Designing a nanobody against a putative beta-lactamase-inhibitor-like, PepSY-like protein from Bacteroidota

Target sequence: MKFTMLFFVLALSSGYAQAQKLKESEVPAAVKSAFAKRFPAVKQATWSKENATAFEAEFAVNHLEQSANFDAAGTWLATETEIKKGDLPSAVQATLSKEFAGYKIEEAEKAETSTGVFYEVEVEKGKTTYEIQISPEGKVLSKKEEKEGAEKD

Starting binder, numbered sequentially along the chain: QVQLVESGGRLVQTGGSLRLSCAASGDTFNILTIGWFRQAPGKEREFVAAIRSNDGGTYYADSVAGRFTISRDNAKNTVALQMNSLKPEDTAIYYCAASVAPRGGPVQYYWGQGTQVTVSS

In silico complex, binder last:
Amino acid sequence: MKFTMLFFVLALSSGYAQAQKLKESEVPAAVKSAFAKRFPAVKQATWSKENATAFEAEFAVNHLEQSANFDAAGTWLATETEIKKGDLPSAVQATLSKEFAGYKIEEAEKAETSTGVFYEVEVEKGKTTYEIQISPEGKVLSKKEEKEGAEKD
Amino acid sequence: QVQLVESGGRLVQTGGSLRLSCAASGDTFNILTIGWFRQAPGKEREFVAAIRSNDGGTYYADSVAGRFTISRDNAKNTVALQMNSLKPEDTAIYYCAASVAPRGGPVQYYWGQGTQVTVSS
């Protein structure tokens, strides 16, 4: 039986352990150009490469921490903005309360792509942590359990 | 879903040329970028070349720039990689890959099964 491995281009510190920090000179020119075009007011960003396909810029806009992901061709893949758990849509909060009862929300982000919006939520109960991607309407799009040891890799 | 099928990988001598092809099928409307990655034994998969869908721009890794050319076939769903002046370090499994923006959700990457390119001395 073949297992299809789903790669989330917008990984929230997933099973790839730690993103490789990049010097600006290691970032493809197409990526830097696309970033400058999309975020013209941003003067500094920290760059990393979280997987084989995506380059991530971390920066702040109006005191909100954001990240943006681009592929090596400079294609914008997503922008993620940290949000408070109270800012999650009510349908998302309802789904989390029902399907992850007893879990606390550790982290929430709003993700925007060219085709829409979704939310990335980390929930924790005891030693069990899930990374959840969920639509504004409350539909769970993916669920990935983080095992305690996986973060070391 | 998108399916990608590579063809054309084989053994060639140093200095030689080889053309790879990738056929894309399925829900190809939302492809953002399509191109090639490669993985040599013991190394991480690395970017080789890509075409952006929105403007047709082509992009290359520094290690292959000037030697490789990515192009689209006249059929919209086929992408080719012309590899010239091949070196032993070009030996790898070459993967066609596409990034897709599905309706409602994160960008997904789709991969072919790969085609072996071996460059001998």

All structures and effects described here come from computation, not experiment.

1. Q: How does predicted affinity change with G105K and P106W? A: It falls sharply. In the binder's CDR3, Gly105 originally grazes target Thr113, Phe118 and Leu141, while Pro106 rests against target Phe118 and Gln133. The mutant has no reliable placement. The large side chains may crowd these strand residues or reshape the CDR, but their effects cannot be separated.

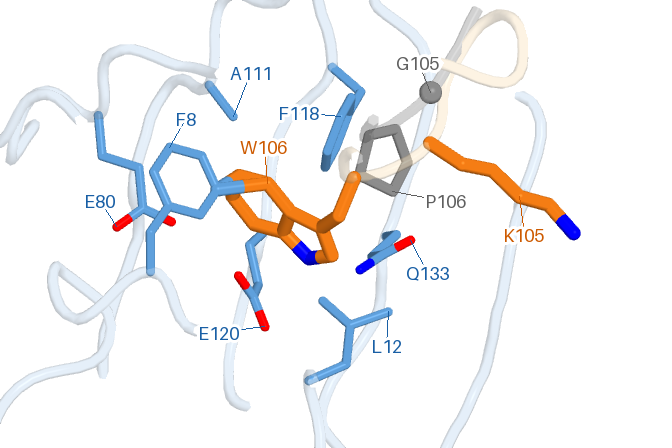
G105K and P106W near target Phe118 and Gln133, with old side chains in gray, new ones in orange and target residues in blue. Here and below, any dashes link polar atoms that lie close in one sampled model; a bond that most other predictions lack is treated as absent in the text.

2. Q: Could T33R boost predicted binding? A: No, it is predicted to weaken binding greatly. Binder Thr33, in CDR1, hydrogen-bonds to target Asp71 and Thr75 and sits against Asp71. With arginine, no dependable pose emerges. Although its charge complements aspartate, arginine is probably too long for a site that suits a short hydroxyl side chain.

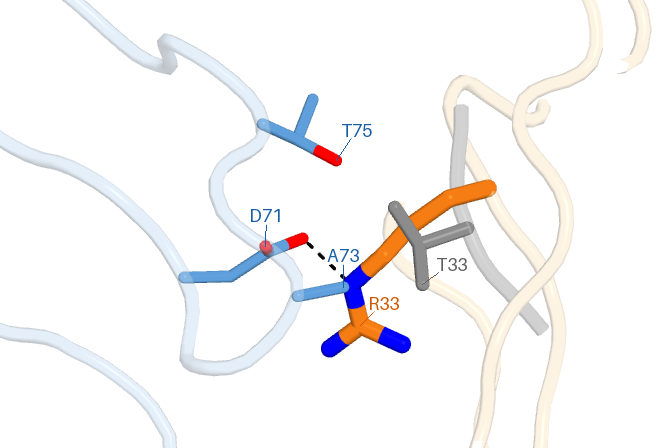
T33R with target Asp71, Ala73 and Thr75.

3. Q: I'm deciding whether to order the R103E, V107T mutant. Is it predicted to bind better or worse than the best design so far? A: Worse. In CDR3, arginine and glutamate at 103 both just brush target Thr115, and valine and threonine at 107 both lie against target Leu77. The contacts reveal no cause, though a polar threonine may suit leucine less well.

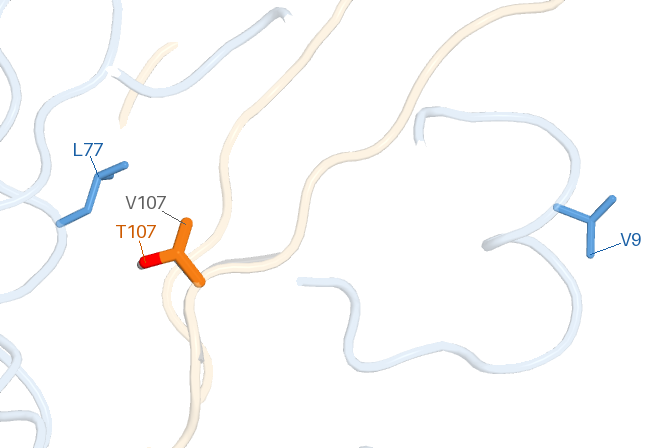
V107T with target Val9 and Leu77.

4. Q: Are Y59R and P102K expected to increase affinity? A: No, a large decrease is expected. Binder Tyr59, in CDR2, covers target Ala30 and Ala73, and the backbone of Pro102, in CDR3, hydrogen-bonds to target Thr115. The mutant cannot be placed with confidence. Losing the aromatic face or the proline's rigidity could be responsible.

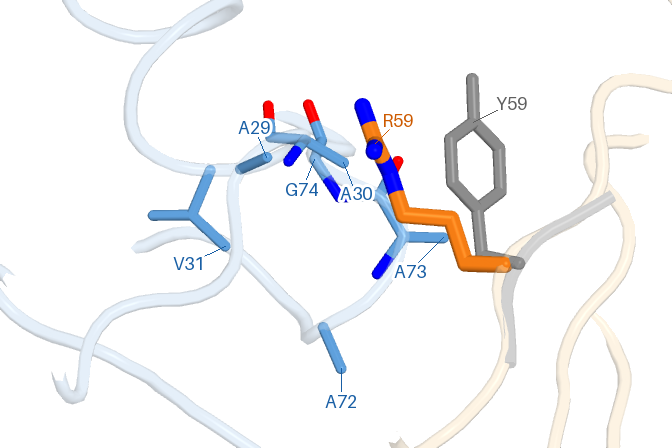
Y59R laid onto the earlier design's pose, with target Ala30, Ala72 and Ala73.

5. Q: How does the I34T, A101V mutant compare with the best design so far? A: It is predicted to bind more weakly. CDR1 position 34 has no lasting target contact either way. In CDR3, Ala101 skims target Ser114 and Thr115, whereas valine presses against Thr113 and Thr115. Binder Ser99 and the Gly104 backbone gain hydrogen bonds to target Asp71 and Thr115 respectively, and binder Tyr109 reaches Leu77, but binder Arg52 stops leaning on Thr75. These mostly added contacts do not explain the decline; Ile34 may support the nanobody's fold.

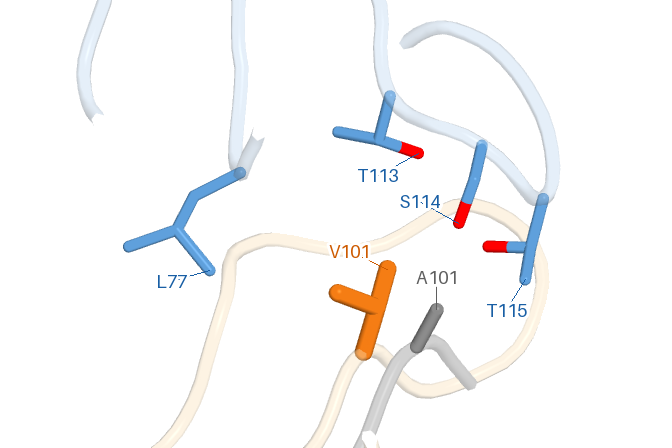
A101V with target Thr113, Ser114 and Thr115.

6. Q: What do S99H and R103Q do to predicted affinity? A: It rises, and both CDR3 substitutions are carried forward. Ser99 hardly reaches target Asp71 and Leu77. Histidine hydrogen-bonds to target Thr53 and Asp71 and nestles against these and Leu77, so its polar ring appears to fill a gap. Gln103 also turns a glancing contact into a hydrogen bond with the target's Thr115 backbone. Either substitution, or both, may contribute.

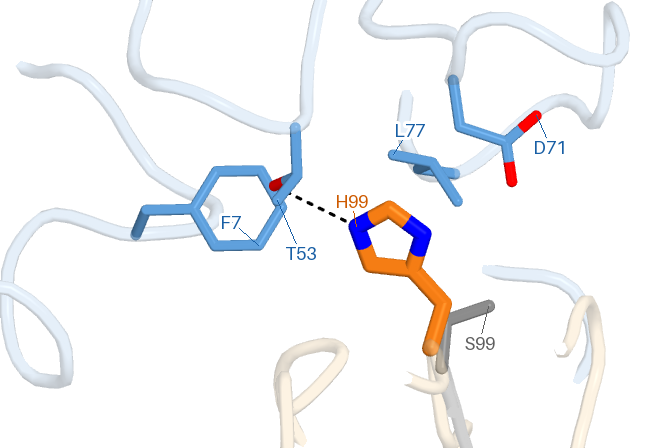
S99H with target Thr53, Asp71 and Leu77.

7. Q: Could P102H and V107Y strengthen predicted binding? A: No, they are predicted to reduce it. In CDR3, His102 keeps the backbone hydrogen bond to target Thr115, and Tyr107 adds target Leu10 to the existing Leu77 contact. Binder Glu44 also meets target Tyr16. The extra contacts leave the loss unexplained, though removing proline may loosen CDR3.

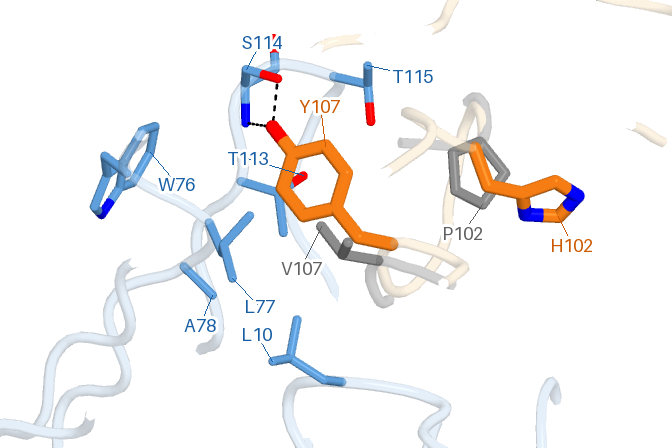
P102H and V107Y with target Leu10, Leu77 and Thr115.

8. Q: Should I order G104E, given how it is predicted to compare with the best design so far? A: It is a better candidate and is carried forward. Gly104, in CDR3, only grazes target Thr115, Val117, Phe118 and Leu141. Glutamate forms a salt bridge with target Lys139 and lies against Leu141. The pose shifts and binder Gln103 loses its bond to the Thr115 backbone, but the new charge pair and packing apparently outweigh that.

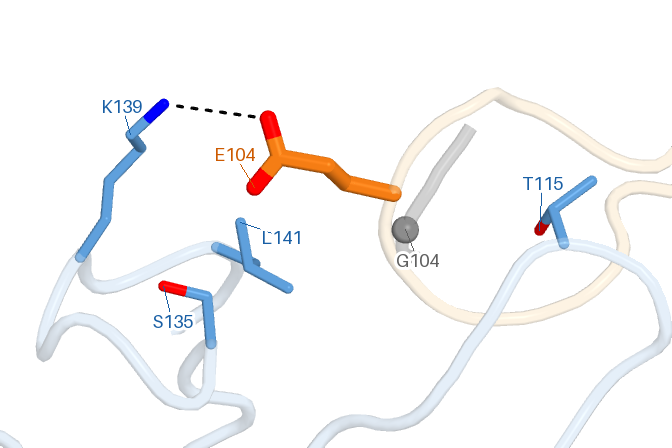
G104E with target Thr115, Lys139 and Leu141.

9. Q: Are L32V and P102H expected to raise affinity? A: No, a decrease is expected. Valine at CDR1 position 32 still rests on target Thr75, and His102 keeps the backbone bond to target Thr115, so the contacts offer no explanation. P102H again appears in a poorer mutant, which hints that proline helps but does not isolate its effect.

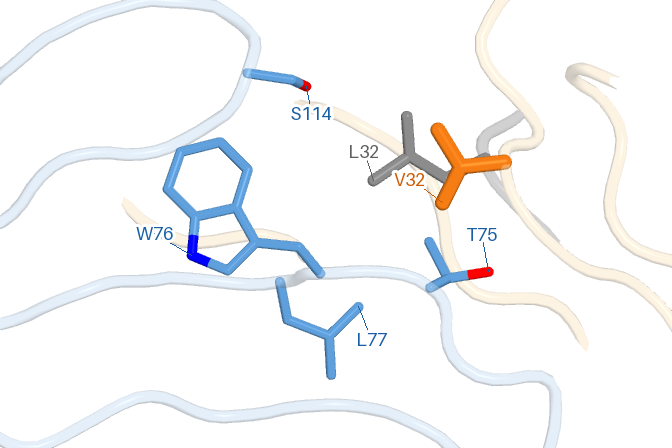
L32V with target Thr75, Trp76 and Leu77.

10. Q: How does the A101V, Y109V mutant bind relative to the best design so far? A: More tightly, by prediction, and both CDR3 substitutions are kept. Val101 sits against target Thr115, which alanine only skims. Position 109 trades tyrosine's contact with target Thr53 for valine's nonpolar contact with target Leu10. A101V also appears in the weaker mutant 5, so its partner substitution or the surrounding design evidently matters.

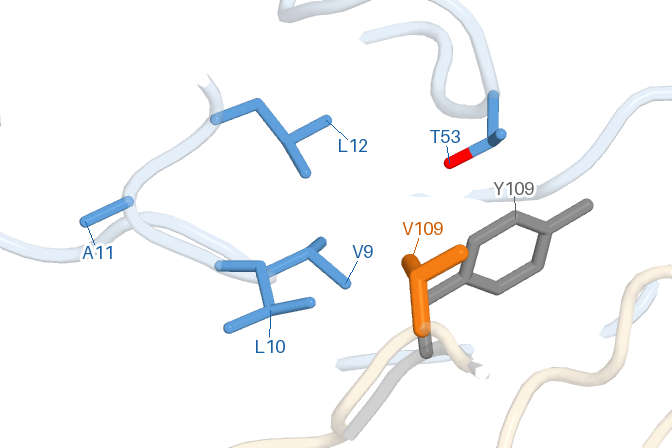
Y109V with target Val9, Leu10 and Thr53.

11. Q: How does Q108L change predicted affinity? A: It holds about steady, and the substitution is not kept. Gln108, in CDR3, brushes target Val9 and Leu10, and leucine brushes only Leu10. The position seems too peripheral for added hydrophobicity to help.

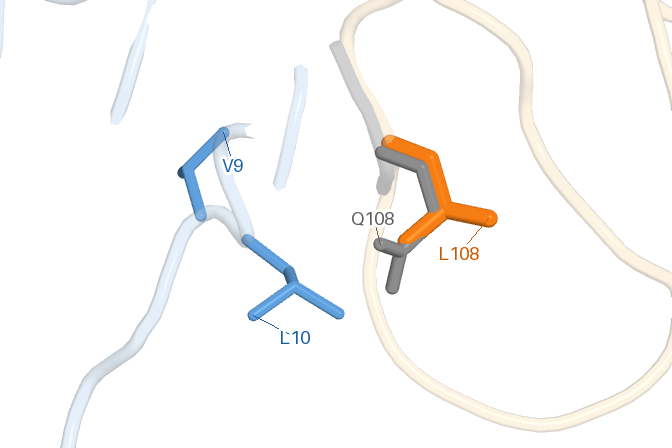
Q108L with target Val9 and Leu10.

12. Q: Could P106S improve predicted binding? A: No, it is predicted to reduce binding severely. The binder adopts a different pose, in which Ser106 touches and hydrogen-bonds to target Glu50 instead of meeting Phe118 and Gln133. This lone substitution suggests that the proline ring matters, both as a nonpolar partner for phenylalanine and as a brace for CDR3.

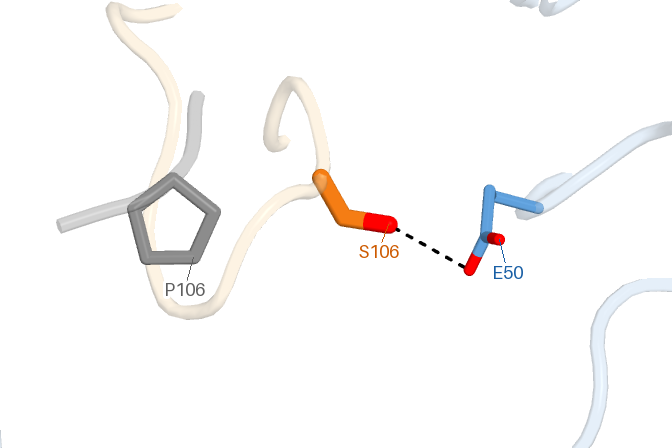
P106S with target Glu50, the old binder laid onto the new pose.

13. Q: I'm considering the H99Y, G105Y mutant. Is its predicted binding better or worse than that of the best design so far? A: Far worse, with no trustworthy pose. The substitutions remove the histidine that bonds to target Thr53 and Asp71 and add bulk where glycine skims target Thr113, Phe118 and Leu141. Either tyrosine may be too large for its place in CDR3.

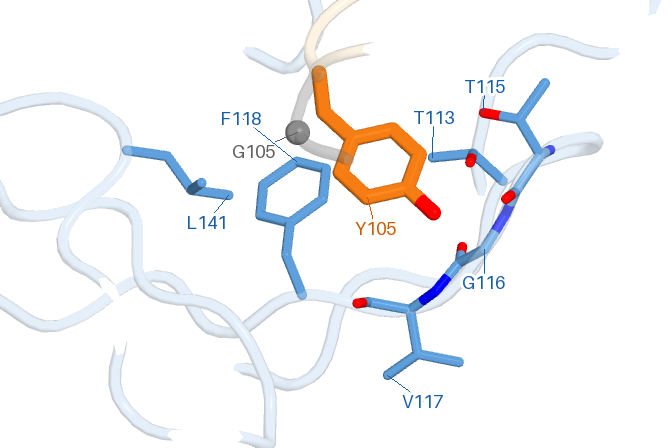
G105Y with target Thr113, Phe118 and Leu141.

14. Q: Should L32S and Y59E be expected to increase affinity? A: No, they are expected to lower it. Binder Ser32 scarcely reaches target Thr75, on which leucine rests. Binder Tyr59 by now spans target Pro28, Ala30, Ala72 and Ala73, while glutamate retains only Ala30 and Ala73. Both substitutions shed nonpolar contact, a plausible cause.

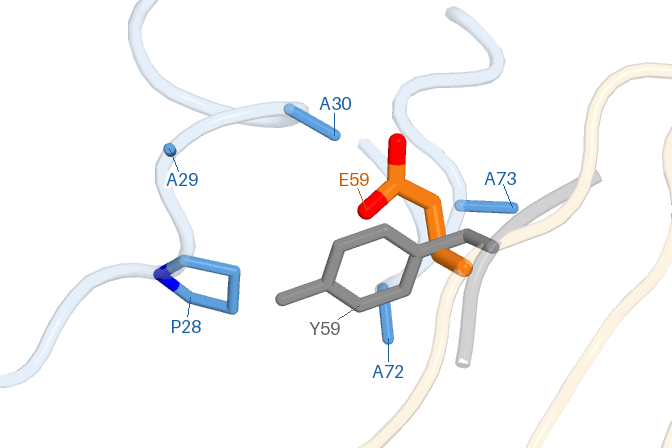
Y59E with target Pro28, Ala30, Ala72 and Ala73.

15. Q: How does the H99K, Q108A mutant compare with the best design so far? A: It is modelled to bind far more weakly, in another pose. Binder Lys99 leaves target Thr53, Asp71 and Leu77 for a hydrogen bond to the Met5 backbone, contact with Phe8 and a salt bridge with Glu65. Binder Ala108 grazes target Thr46 instead of Val9 and Leu10. Since position 108 tolerates leucine, losing histidine is the likelier cause, though it is not isolated.

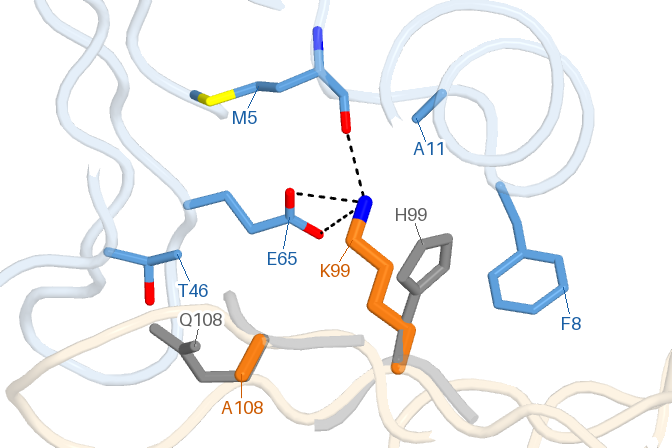
H99K and Q108A with target Met5, Phe8, Thr46 and Glu65, the old binder laid onto the new pose.

16. Q: What happens to predicted affinity with H99T and E104Y? A: It drops steeply. Binder Thr99 loses histidine's hydrogen bonds and only skims target Asp71 and Leu77. Binder Tyr104 makes no lasting contact, giving up the salt bridge to target Lys139 and the packing on Leu141. Removing the like-charge approach to target Glu137 apparently cannot compensate.

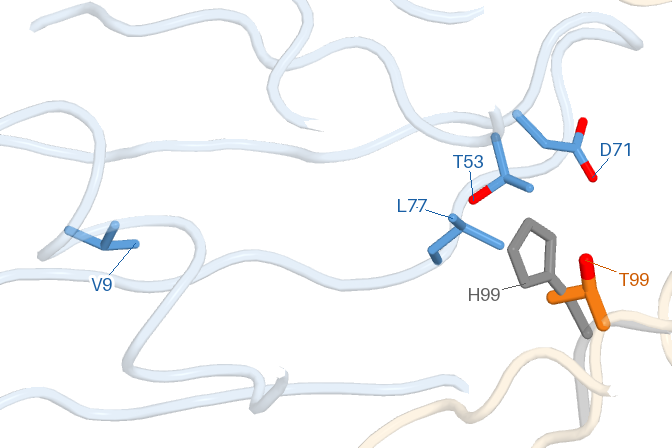
H99T with target Thr53, Asp71 and Leu77.

The best design overall is mutant 10, which carries S99H, A101V, R103Q, G104E and Y109V. It has a confidently modelled interface and is predicted to bind far better than the starting binder.

Final sequence: QVQLVESGGRLVQTGGSLRLSCAASGDTFNILTIGWFRQAPGKEREFVAAIRSNDGGTYYADSVAGRFTISRDNAKNTVALQMNSLKPEDTAIYYCAAHVVPQEGPVQVYWGQGTQVTVSS

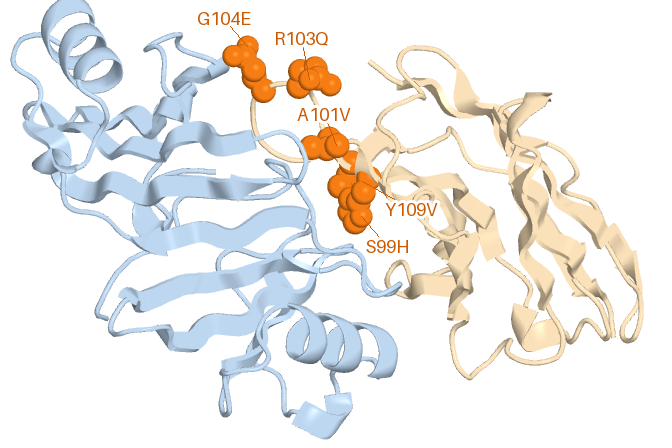
The final complex, with the target in pale blue, the binder in pale orange and side chains that differ from the start as orange spheres.

The predictions favor a binder that grips the target's Thr53 and Asp71 loops with compact hydrogen-bonding side chains, namely His99 and, for Asp71 and Thr75, Thr33. Around them, binder Leu32 and Arg52 meet target Thr75, aromatic Tyr59 covers the patch from Pro28 and Ala30 to Ala72 and Ala73, and framework Phe37, Phe47 and Trp111 lie against Thr53 or Ala72.

In CDR3, they favor an acidic side chain at 104 to pair with target Lys139 and proline at 106 against Phe118, each supported by a single substitution. With less certainty, they favor valines at 101, 107 and 109 against target Thr115, Leu77 and Leu10, and Pro102 and Gln103, whose backbones bond to Thr115 in the final model.

They argue against arginine at 33 and replacing Pro106. From paired substitutions, they also suggest avoiding bulk at Gly105, charge at 59 and the loss of His99. Extra contacts alone do not ensure better predicted binding, least of all when the binder leaves its site to make them.